The surface covered by this binder is a groove with a rim of loops. The target is an NADP-dependent oxidoreductase domain-containing protein, and the site centers on its Tyr13–Pro25 stretch, rich in prolines and aromatic rings. To one side lie Asn81 and Lys83, and to the other a loop from Tyr150 to Ser154. It is mostly greasy, with exposed backbone and a few charges, notably Lys83 and Asp151.

Every structure and every binding result described here was computed by a model; none was measured in a laboratory.

Target sequence: MAPQKVFFTGLPYNHHTLPSWGWPPERVKTGLENAVRILLQEGYDAIGYFIAPEQGLKVFEDKLLEQKWDAVIIGWGVRGNQKLTHWLEDMINCVRVESPETKILFNWDPESTIDTVRRNIPVTDESDKTAMNEVFEKSGIEGRITFGKYDMPS

The binder is a 63-residue minibinder, and two of its helices do most of the work. On helix 2, Tyr20, Glu23, Tyr24 and Met27 face the target's prolines. On helix 3, Trp33, His36, Phe37 and Tyr40 cover Asn14, His16, Thr17 and Tyr150. A following loop, with Asp44, Asn46 and Tyr47, meets the target's Ser20. This is the first template.

Starting binder sequence: SEELREAIEELIEAAGDMEYLKEYARMIKTKEWLIHFLEYAAEDDNYPEEFREFARKLAKRLQ

The two are predicted to dock like this:
Amino acid sequence: MAPQKVFFTGLPYNHHTLPSWGWPPERVKTGLENAVRILLQEGYDAIGYFIAPEQGLKVFEDKLLEQKWDAVIIGWGVRGNQKLTHWLEDMINCVRVESPETKILFNWDPESTIDTVRRNIPVTDESDKTAMNEVFEKSGIEGRITFGKYDMPS
Amino acid sequence: SEELREAIEELIEAAGDMEYLKEYARMIKTKEWLIHFLEYAAEDDNYPEEFREFARKLAKRLQ
């Protein structure tokens, strides 16, 4: 059995809608990186792929289709902003159509991401944790986090 | 560009005590990015009205 695959997504830390929350961009960046690190250490084959709505739904769809995901986590930055309701809706419907076996999960901040994942797709094979700890020891989170390009309209 | 640098300095001053916003402003690397932020900020009720009006005026000036 392979470790469960987790796709953590949401707004990139430098998205123009985030500063009004009062959170420093560097703190958001670190929180997202730590969330992915903790997922790996807890036995999940996780990535962070943070997409600005301005990049378009196709960017999300393409990443979703690169492999079979056990879960997609959509960050609070998308769900907590009423002006992004259409973006949230588009992402949810994309998952339901293109990857119907994938669970859609919600955190309430970066630090809660592991709790959300554990609650919905707990690790049941202890060897998964060993496998992912070996991956983390070798490369940390290298290559596992992408922040989308600057929030420019194309 | 000098126009972008001057506009960023204005944004930093307008941010006042909003240190998170000053940090964000220092990250902005293009005029297009700055305009996009300002246009959004002008309509974001989480910002004080005075700041929203500043953002609206600066965005128009840069275009």

### Trial 1: H36P, Y40D and E43D

Introducing H36P, Y40D and E43D into the binder sharply decreases its predicted affinity for the target. In the template, His36 packs on the target's His16, Tyr40 covers His16, Thr17 and Lys83 and hydrogen-bonds to Asn81, and the backbone of Glu43 bonds to Lys83. The model cannot place the mutant reliably. Losing Tyr40's large ring probably hurts, though the three mutations are not separated. The template stays.

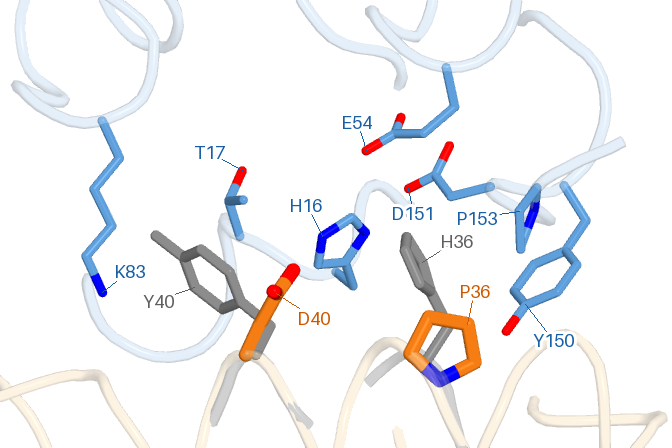
H36P and Y40D in orange over the old side chains in gray, with the target's His16, Thr17 and Lys83 in blue. These views use one predicted model apiece and draw its polar contacts as dashes; some don't hold up in repeat predictions, and the text doesn't count them.

### Trial 2: Y24H and E43A

In the Y24H, E43A mutant, predicted target binding is greatly diminished. Tyr24 of the template sits among the target's Asn14, His15, Pro19 and Pro25, and its side chain hydrogen-bonds to the backbone of Asn14 and His16. No dependable placement survives. Histidine lacks tyrosine's hydroxyl, a likely handicap here, but E43A may contribute. Neither mutation is kept.

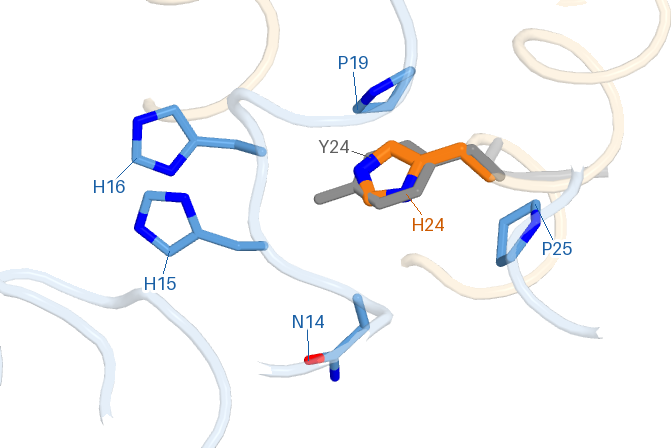
Y24H beside the target's Asn14, His15, His16, Pro19 and Pro25.

### Trial 3: L21I and T30L

Predicted binding of the binder after L21I and T30L is far worse than that of the template. Both original residues are marginal: Leu21 grazes the target's Pro19, and Thr30 grazes Met152. The mutant has no trustworthy pose, and such light contacts do not explain so large a drop. The template is unchanged.

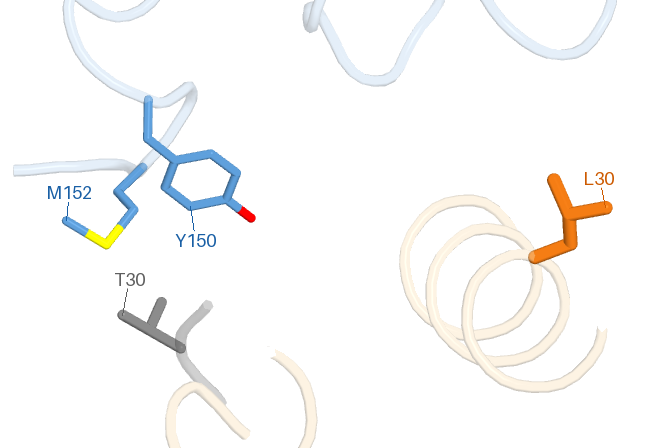
T30L near the target's Tyr150 and Met152.

### Trial 4: T30S and N46H

According to the structural model, T30S and N46H together increase binding to the target. Ser30 now hydrogen-bonds to the target's Asp151, where Thr30 had only a slight touch on Met152. His46 packs on Ser20, as Asn46 did. The new polar contact may help, but the trial cannot say which mutation matters more. Both are carried forward in a new template.

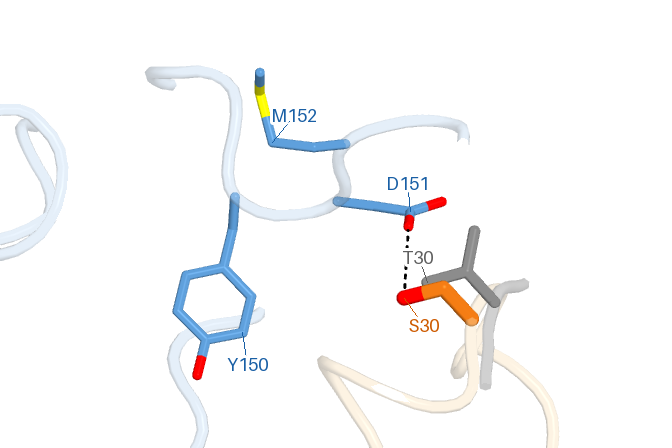
T30S with the target's Tyr150, Asp151 and Met152.

### Trial 5: M27A and E43R

Introducing M27A and E43R into the binder sharply decreases its predicted affinity for the target. Met27 packs on the target's Tyr13 and Pro25, while the backbone of Glu43 bonds to Lys83. The mutant cannot be placed with any certainty. Alanine is probably too small to fill Met27's place, though E43R also puts a positive charge near Lys83. The template keeps Met27 and Glu43.

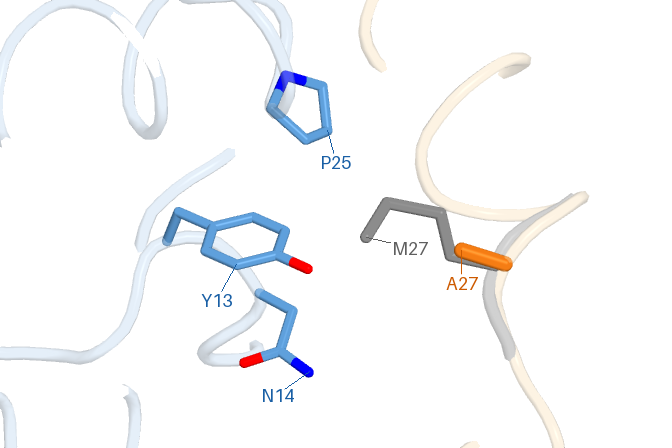
M27A facing the target's Tyr13, Asn14 and Pro25.

### Trial 6: K29N, Y40T and D44N

In the K29N, Y40T, D44N mutant, predicted target binding is greatly diminished. Lys29 merely skims the target's Asp151, but Tyr40 spans His16, Thr17 and Lys83 and bonds to Asn81, and Asp44 bonds to Ser20. The model finds no convincing arrangement. Threonine retains a hydroxyl but no ring, which suggests that Tyr40's bulk matters; the other two mutations cloud the point. None is adopted.

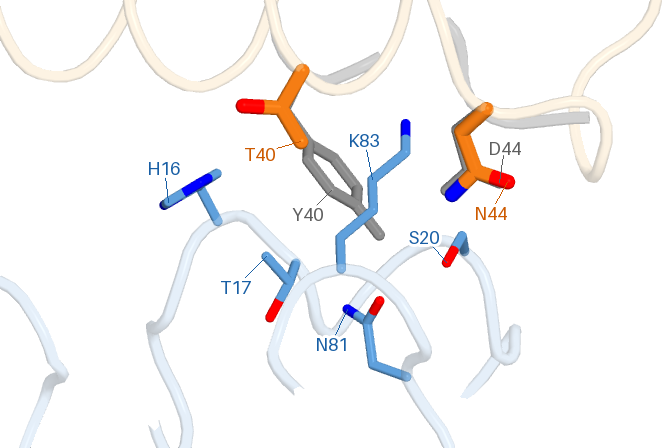
Y40T and D44N by the target's His16, Thr17, Ser20, Asn81 and Lys83.

### Trial 7: W33V

Predicted binding of the binder after W33V is far worse than that of the template. Trp33 lies across the target's Asn14, Tyr150 and Asp151. With valine, the modelled complex loses its reliable pose. As the only mutation, W33V accounts for the drop on this template, plausibly because valine covers much less surface. Trp33 remains.

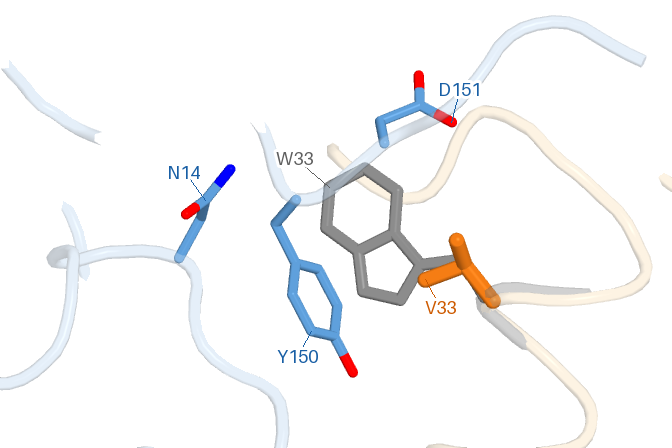
W33V against the target's Asn14, Tyr150 and Asp151.

### Trial 8: Y24W, F37L and Y40H

According to the structural model, Y24W, F37L and Y40H together strongly decrease binding to the target. Tyr24 and Tyr40 combine packing with hydrogen bonds, and Phe37 packs on the target's His16 and Pro19. No dependable complex remains. Tryptophan is large and aromatic but, like the earlier histidine, lacks Tyr24's hydroxyl, a possible reason for the loss. The mutations cannot be ranked, and the template stands.

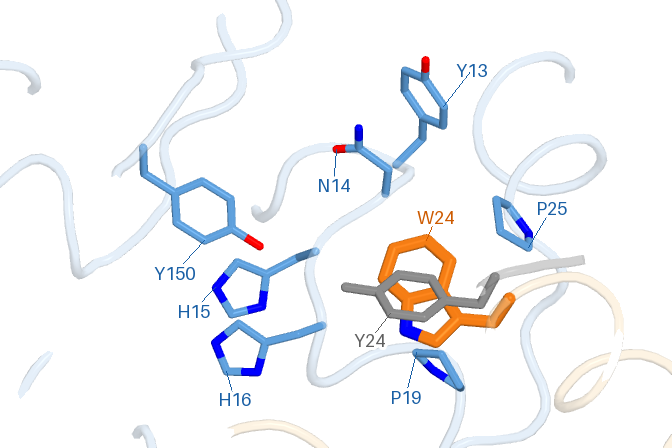
Y24W surrounded by the target's Asn14, His15, His16, Pro19 and Pro25.

### Trial 9: K29R and Y40E

Introducing K29R and Y40E into the binder sharply decreases its predicted affinity for the target. Lys29 only brushes the target's Asp151, and arginine keeps its positive charge. Tyr40 has far more contact, with His16, Thr17, Lys83 and Asn81. The mutant has no credible pose. Glutamate could attract Lys83, but that apparently does not make up for the lost ring. The template still carries Lys29 and Tyr40.

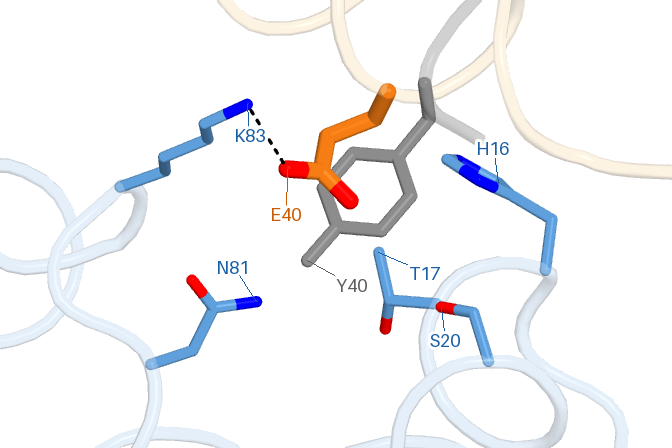
Y40E near the target's His16, Thr17, Asn81 and Lys83.

### Trial 10: M27I

In the M27I mutant, predicted target binding is enhanced. Ile27 packs on the target's Asn14 and Pro25, whereas Met27 packed on Tyr13 and Pro25. Elsewhere, Trp33 gives up its contact with Asp151. The contacts are exchanged rather than plainly increased, so they do not explain the gain, but isoleucine does keep a greasy side chain against Pro25. This lone mutation earns its own credit and joins the template.

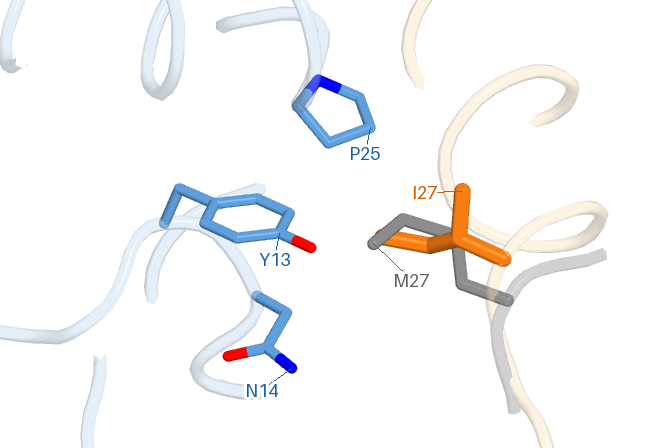
M27I with the target's Tyr13, Asn14 and Pro25.

### Trial 11: I27M, W33V and H36L

Predicted binding of the binder after I27M, W33V and H36L is far worse than that of the template. Ile27 packs on the target's Asn14 and Pro25, Trp33 on Asn14 and Tyr150, and His36 on His16 and Met152. The mutant's placement cannot be trusted. Valine's smaller surface at 33 may again be costly, but three mutations came together. The template retains Ile27, Trp33 and His36.

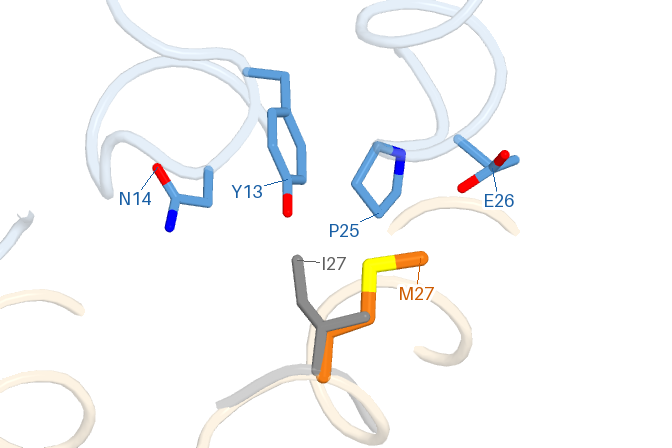
I27M over the target's Tyr13, Asn14 and Pro25.

### Trial 12: W33V, H36L and H46N

According to the structural model, W33V, H36L and H46N together strongly decrease binding to the target. This time Ile27 stays, while His46, which packs on the target's Ser20, reverts to asparagine. Again no reliable pose emerges. Restoring I27M is therefore not needed for a failure of this kind, but the share of each mutation remains unknown. The template is unaltered.

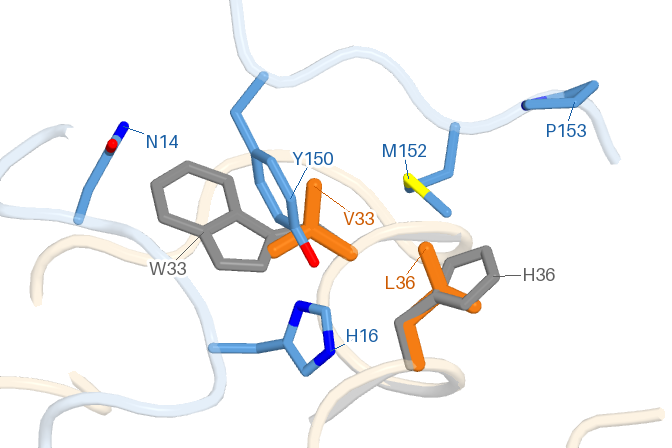
W33V and H36L near the target's Asn14, His16, Tyr150 and Met152.

### Trial 13: W33V and H36L

Introducing just W33V and H36L into the binder sharply decreases its predicted affinity for the target. The template's Trp33 packs on the target's Asn14 and Tyr150, and His36 on His16 and Met152. The pair alone is enough to cost the model its dependable pose, with His46 and Ile27 both present. Reduced coverage by valine is a likely factor. Neither mutation is carried forward.

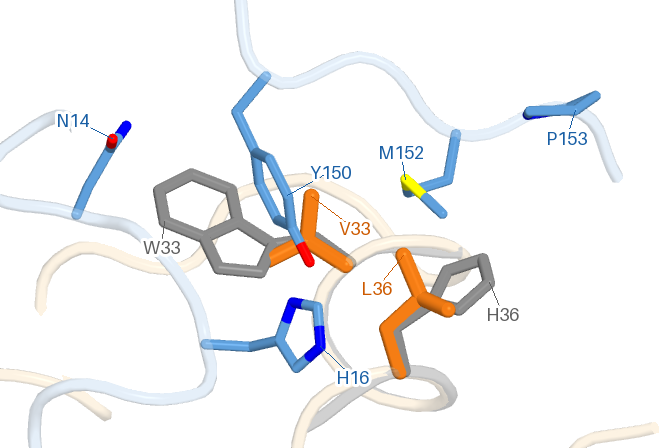
W33V and H36L, without H46N, by the target's Asn14, His16, Tyr150 and Met152.

### Trial 14: E23N, I27F and F37Y

In the E23N, I27F, F37Y mutant, predicted target binding is greatly diminished. Glu23 packs on the target's Pro24 and Pro25, Ile27 on Asn14 and Pro25, and Phe37 on His16 and Pro19. The model cannot settle the mutant on the surface. Phenylalanine may be too bulky at 27, and tyrosine adds a polar group at 37, but the trial cannot divide the blame. All three original residues stay.

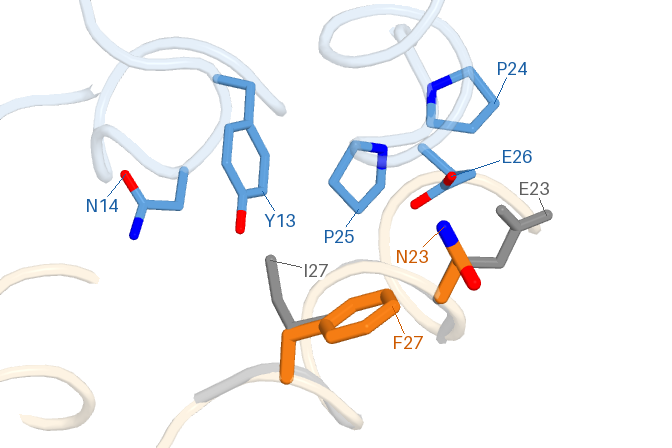
E23N and I27F facing the target's Asn14, Pro24, Pro25 and Glu26.

### Trial 15: H36L and H46N

Predicted binding of the binder after H36L and H46N is far worse than that of the template. Here the binder is placed, but in a different pose. Leu36 leaves the target's His16 and Met152 for Lys83, and Asn46 has no lasting contact where His46 packed on Ser20. A greasy leucine against a charged lysine is probably a poor match, though the whole shift matters. The template keeps both histidines.

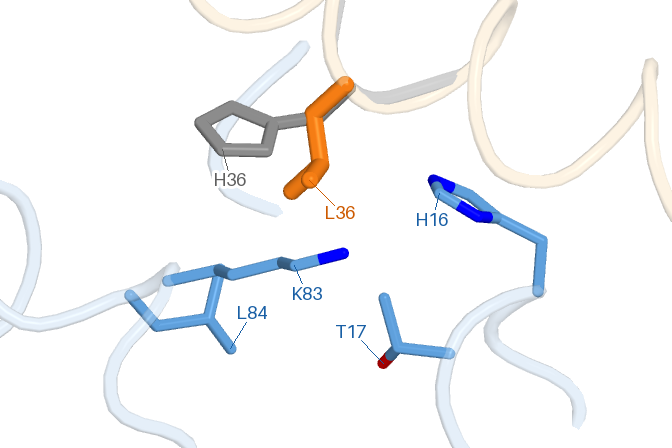
H36L in the new pose, with the target's His16, Thr17 and Lys83.

### Trial 16: E32K, W33V and H36L

According to the structural model, E32K, W33V and H36L together strongly increase binding to the target. Val33 packs on the target's Tyr150 and Asp151, and Leu36 on His16. Lys29 gains packing and a backbone hydrogen bond to Asp151, and Ile27 gains Tyr13. Trial 13 tested the other two mutations on the same template, so adding E32K makes the difference. Lys32 itself has no steady contact; exchanging a negative for a positive charge near Asp151 may help indirectly. All three enter the template.

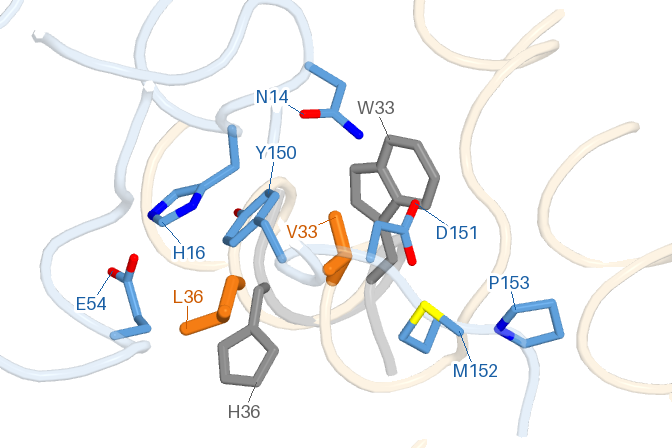
W33V and H36L with the target's Asn14, His16, Tyr150 and Asp151.

### Trial 17: I27F, S30F and F37N

Introducing I27F, S30F and F37N into the binder sharply decreases its predicted affinity for the target. Ile27 packs on the target's Tyr13, Asn14 and Pro25. Ser30 bonds to Asp151 through both backbone and side chain, and Phe37 packs on His16 and Pro19. The mutant lacks a believable pose. Phenylalanine cannot replace serine's side-chain hydrogen bond, one likely cost among three mutations. The template is retained.

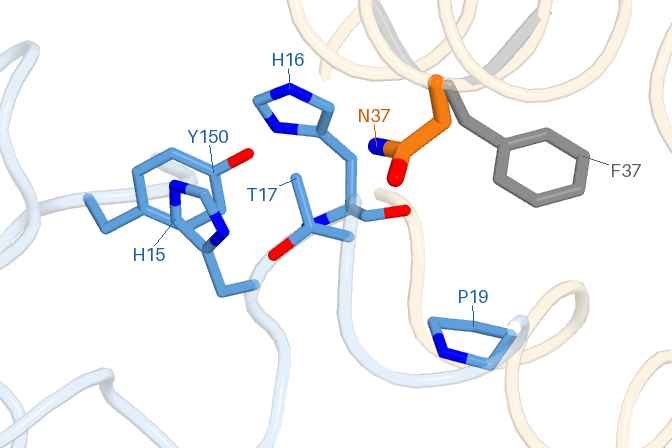
F37N close to the target's His16 and Pro19.

### Trial 18: Y20M

In the Y20M mutant, predicted target binding is greatly diminished. Tyr20 packs on the target's Pro19, Gly22 and Pro24. With methionine, no secure placement is found. This is a lone mutation, so the loss is its own. Methionine is greasy but has no aromatic ring, which suggests that the ring suits this proline-rich patch. Tyr20 stays in the template.

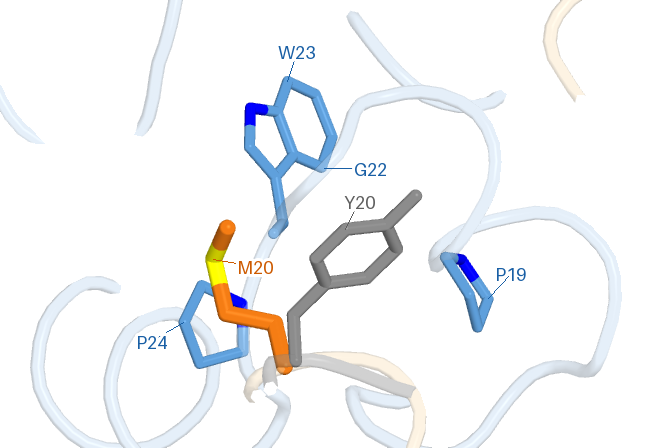
Y20M beside the target's Pro19, Gly22 and Pro24.

### Trial 19: L36I and F37M

Predicted binding of the binder after L36I and F37M is far worse than that of the template. Leu36 packs on the target's His16, and Phe37 on His16 and Pro19. Both replacements remain greasy, yet the model loses its firm pose. The missing ring at 37 may be to blame, but L36I is not tested separately. Neither mutation is accepted.

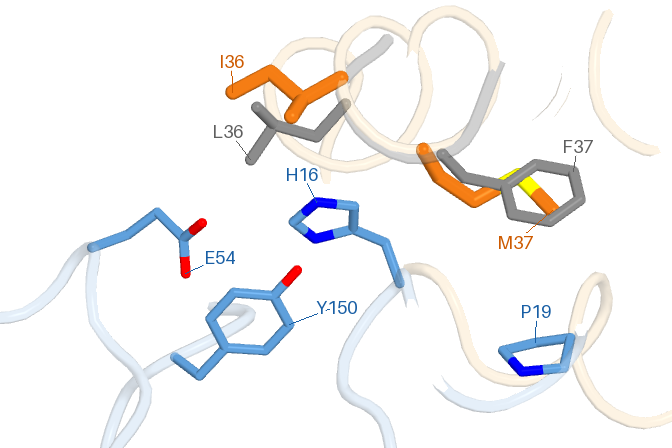
L36I and F37M around the target's His16 and Pro19.

The overall best is the template set in trial 16. It carries M27I, T30S, E32K, W33V, H36L and N46H, and is predicted to bind far better than the starting binder.

Final binder sequence: SEELREAIEELIEAAGDMEYLKEYARIIKSKKVLILFLEYAAEDDHYPEEFREFARKLAKRLQ

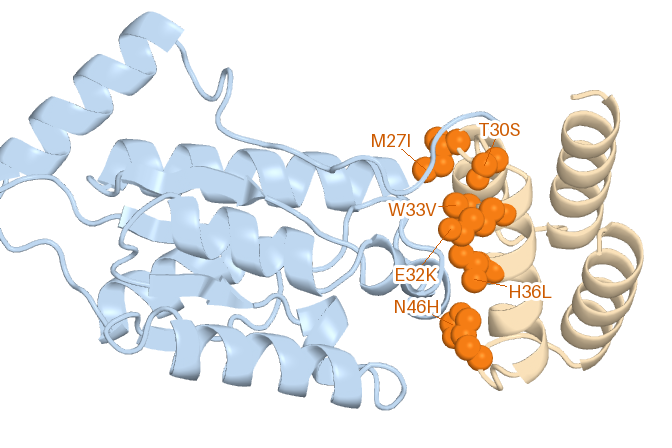
The whole final complex, target in pale blue and binder in pale orange, with the side chains that differ from the start as orange spheres.

### What this target wants from a binder

The predictions favor aromatic residues over the target's proline-rich stretch. Tyr20 has the clearest support, since Y20M fails alone. Tyr24 and Tyr40 pair a ring with hydrogen bonds, and no substitute tried at either place succeeds, though always alongside other mutations. Phe37 looks similarly valuable, with the same doubt.

Position 27 favors a mid-sized greasy side chain: isoleucine improves on methionine, while alanine and phenylalanine appear only in failed combinations. Near the target's Asp151, the predictions favor a small hydroxyl residue at 30 and lysine at 29 and 32. Positions 33 and 36 depend on their surroundings. Valine and leucine there succeed with Lys32 but fail without it, so these three are best treated as a set.

In the loop, Asp44, His46 and Tyr47 all meet the target's Ser20. His46 arrived with T30S, so its own value is unproven, and Tyr47 was never varied.

The predictions advise against acidic or small replacements for Tyr40, against giving up the ring at 20, and against judging a mutation by its direct contacts alone: Lys32 has no steady contact, yet its addition turns a failing pair into the best design.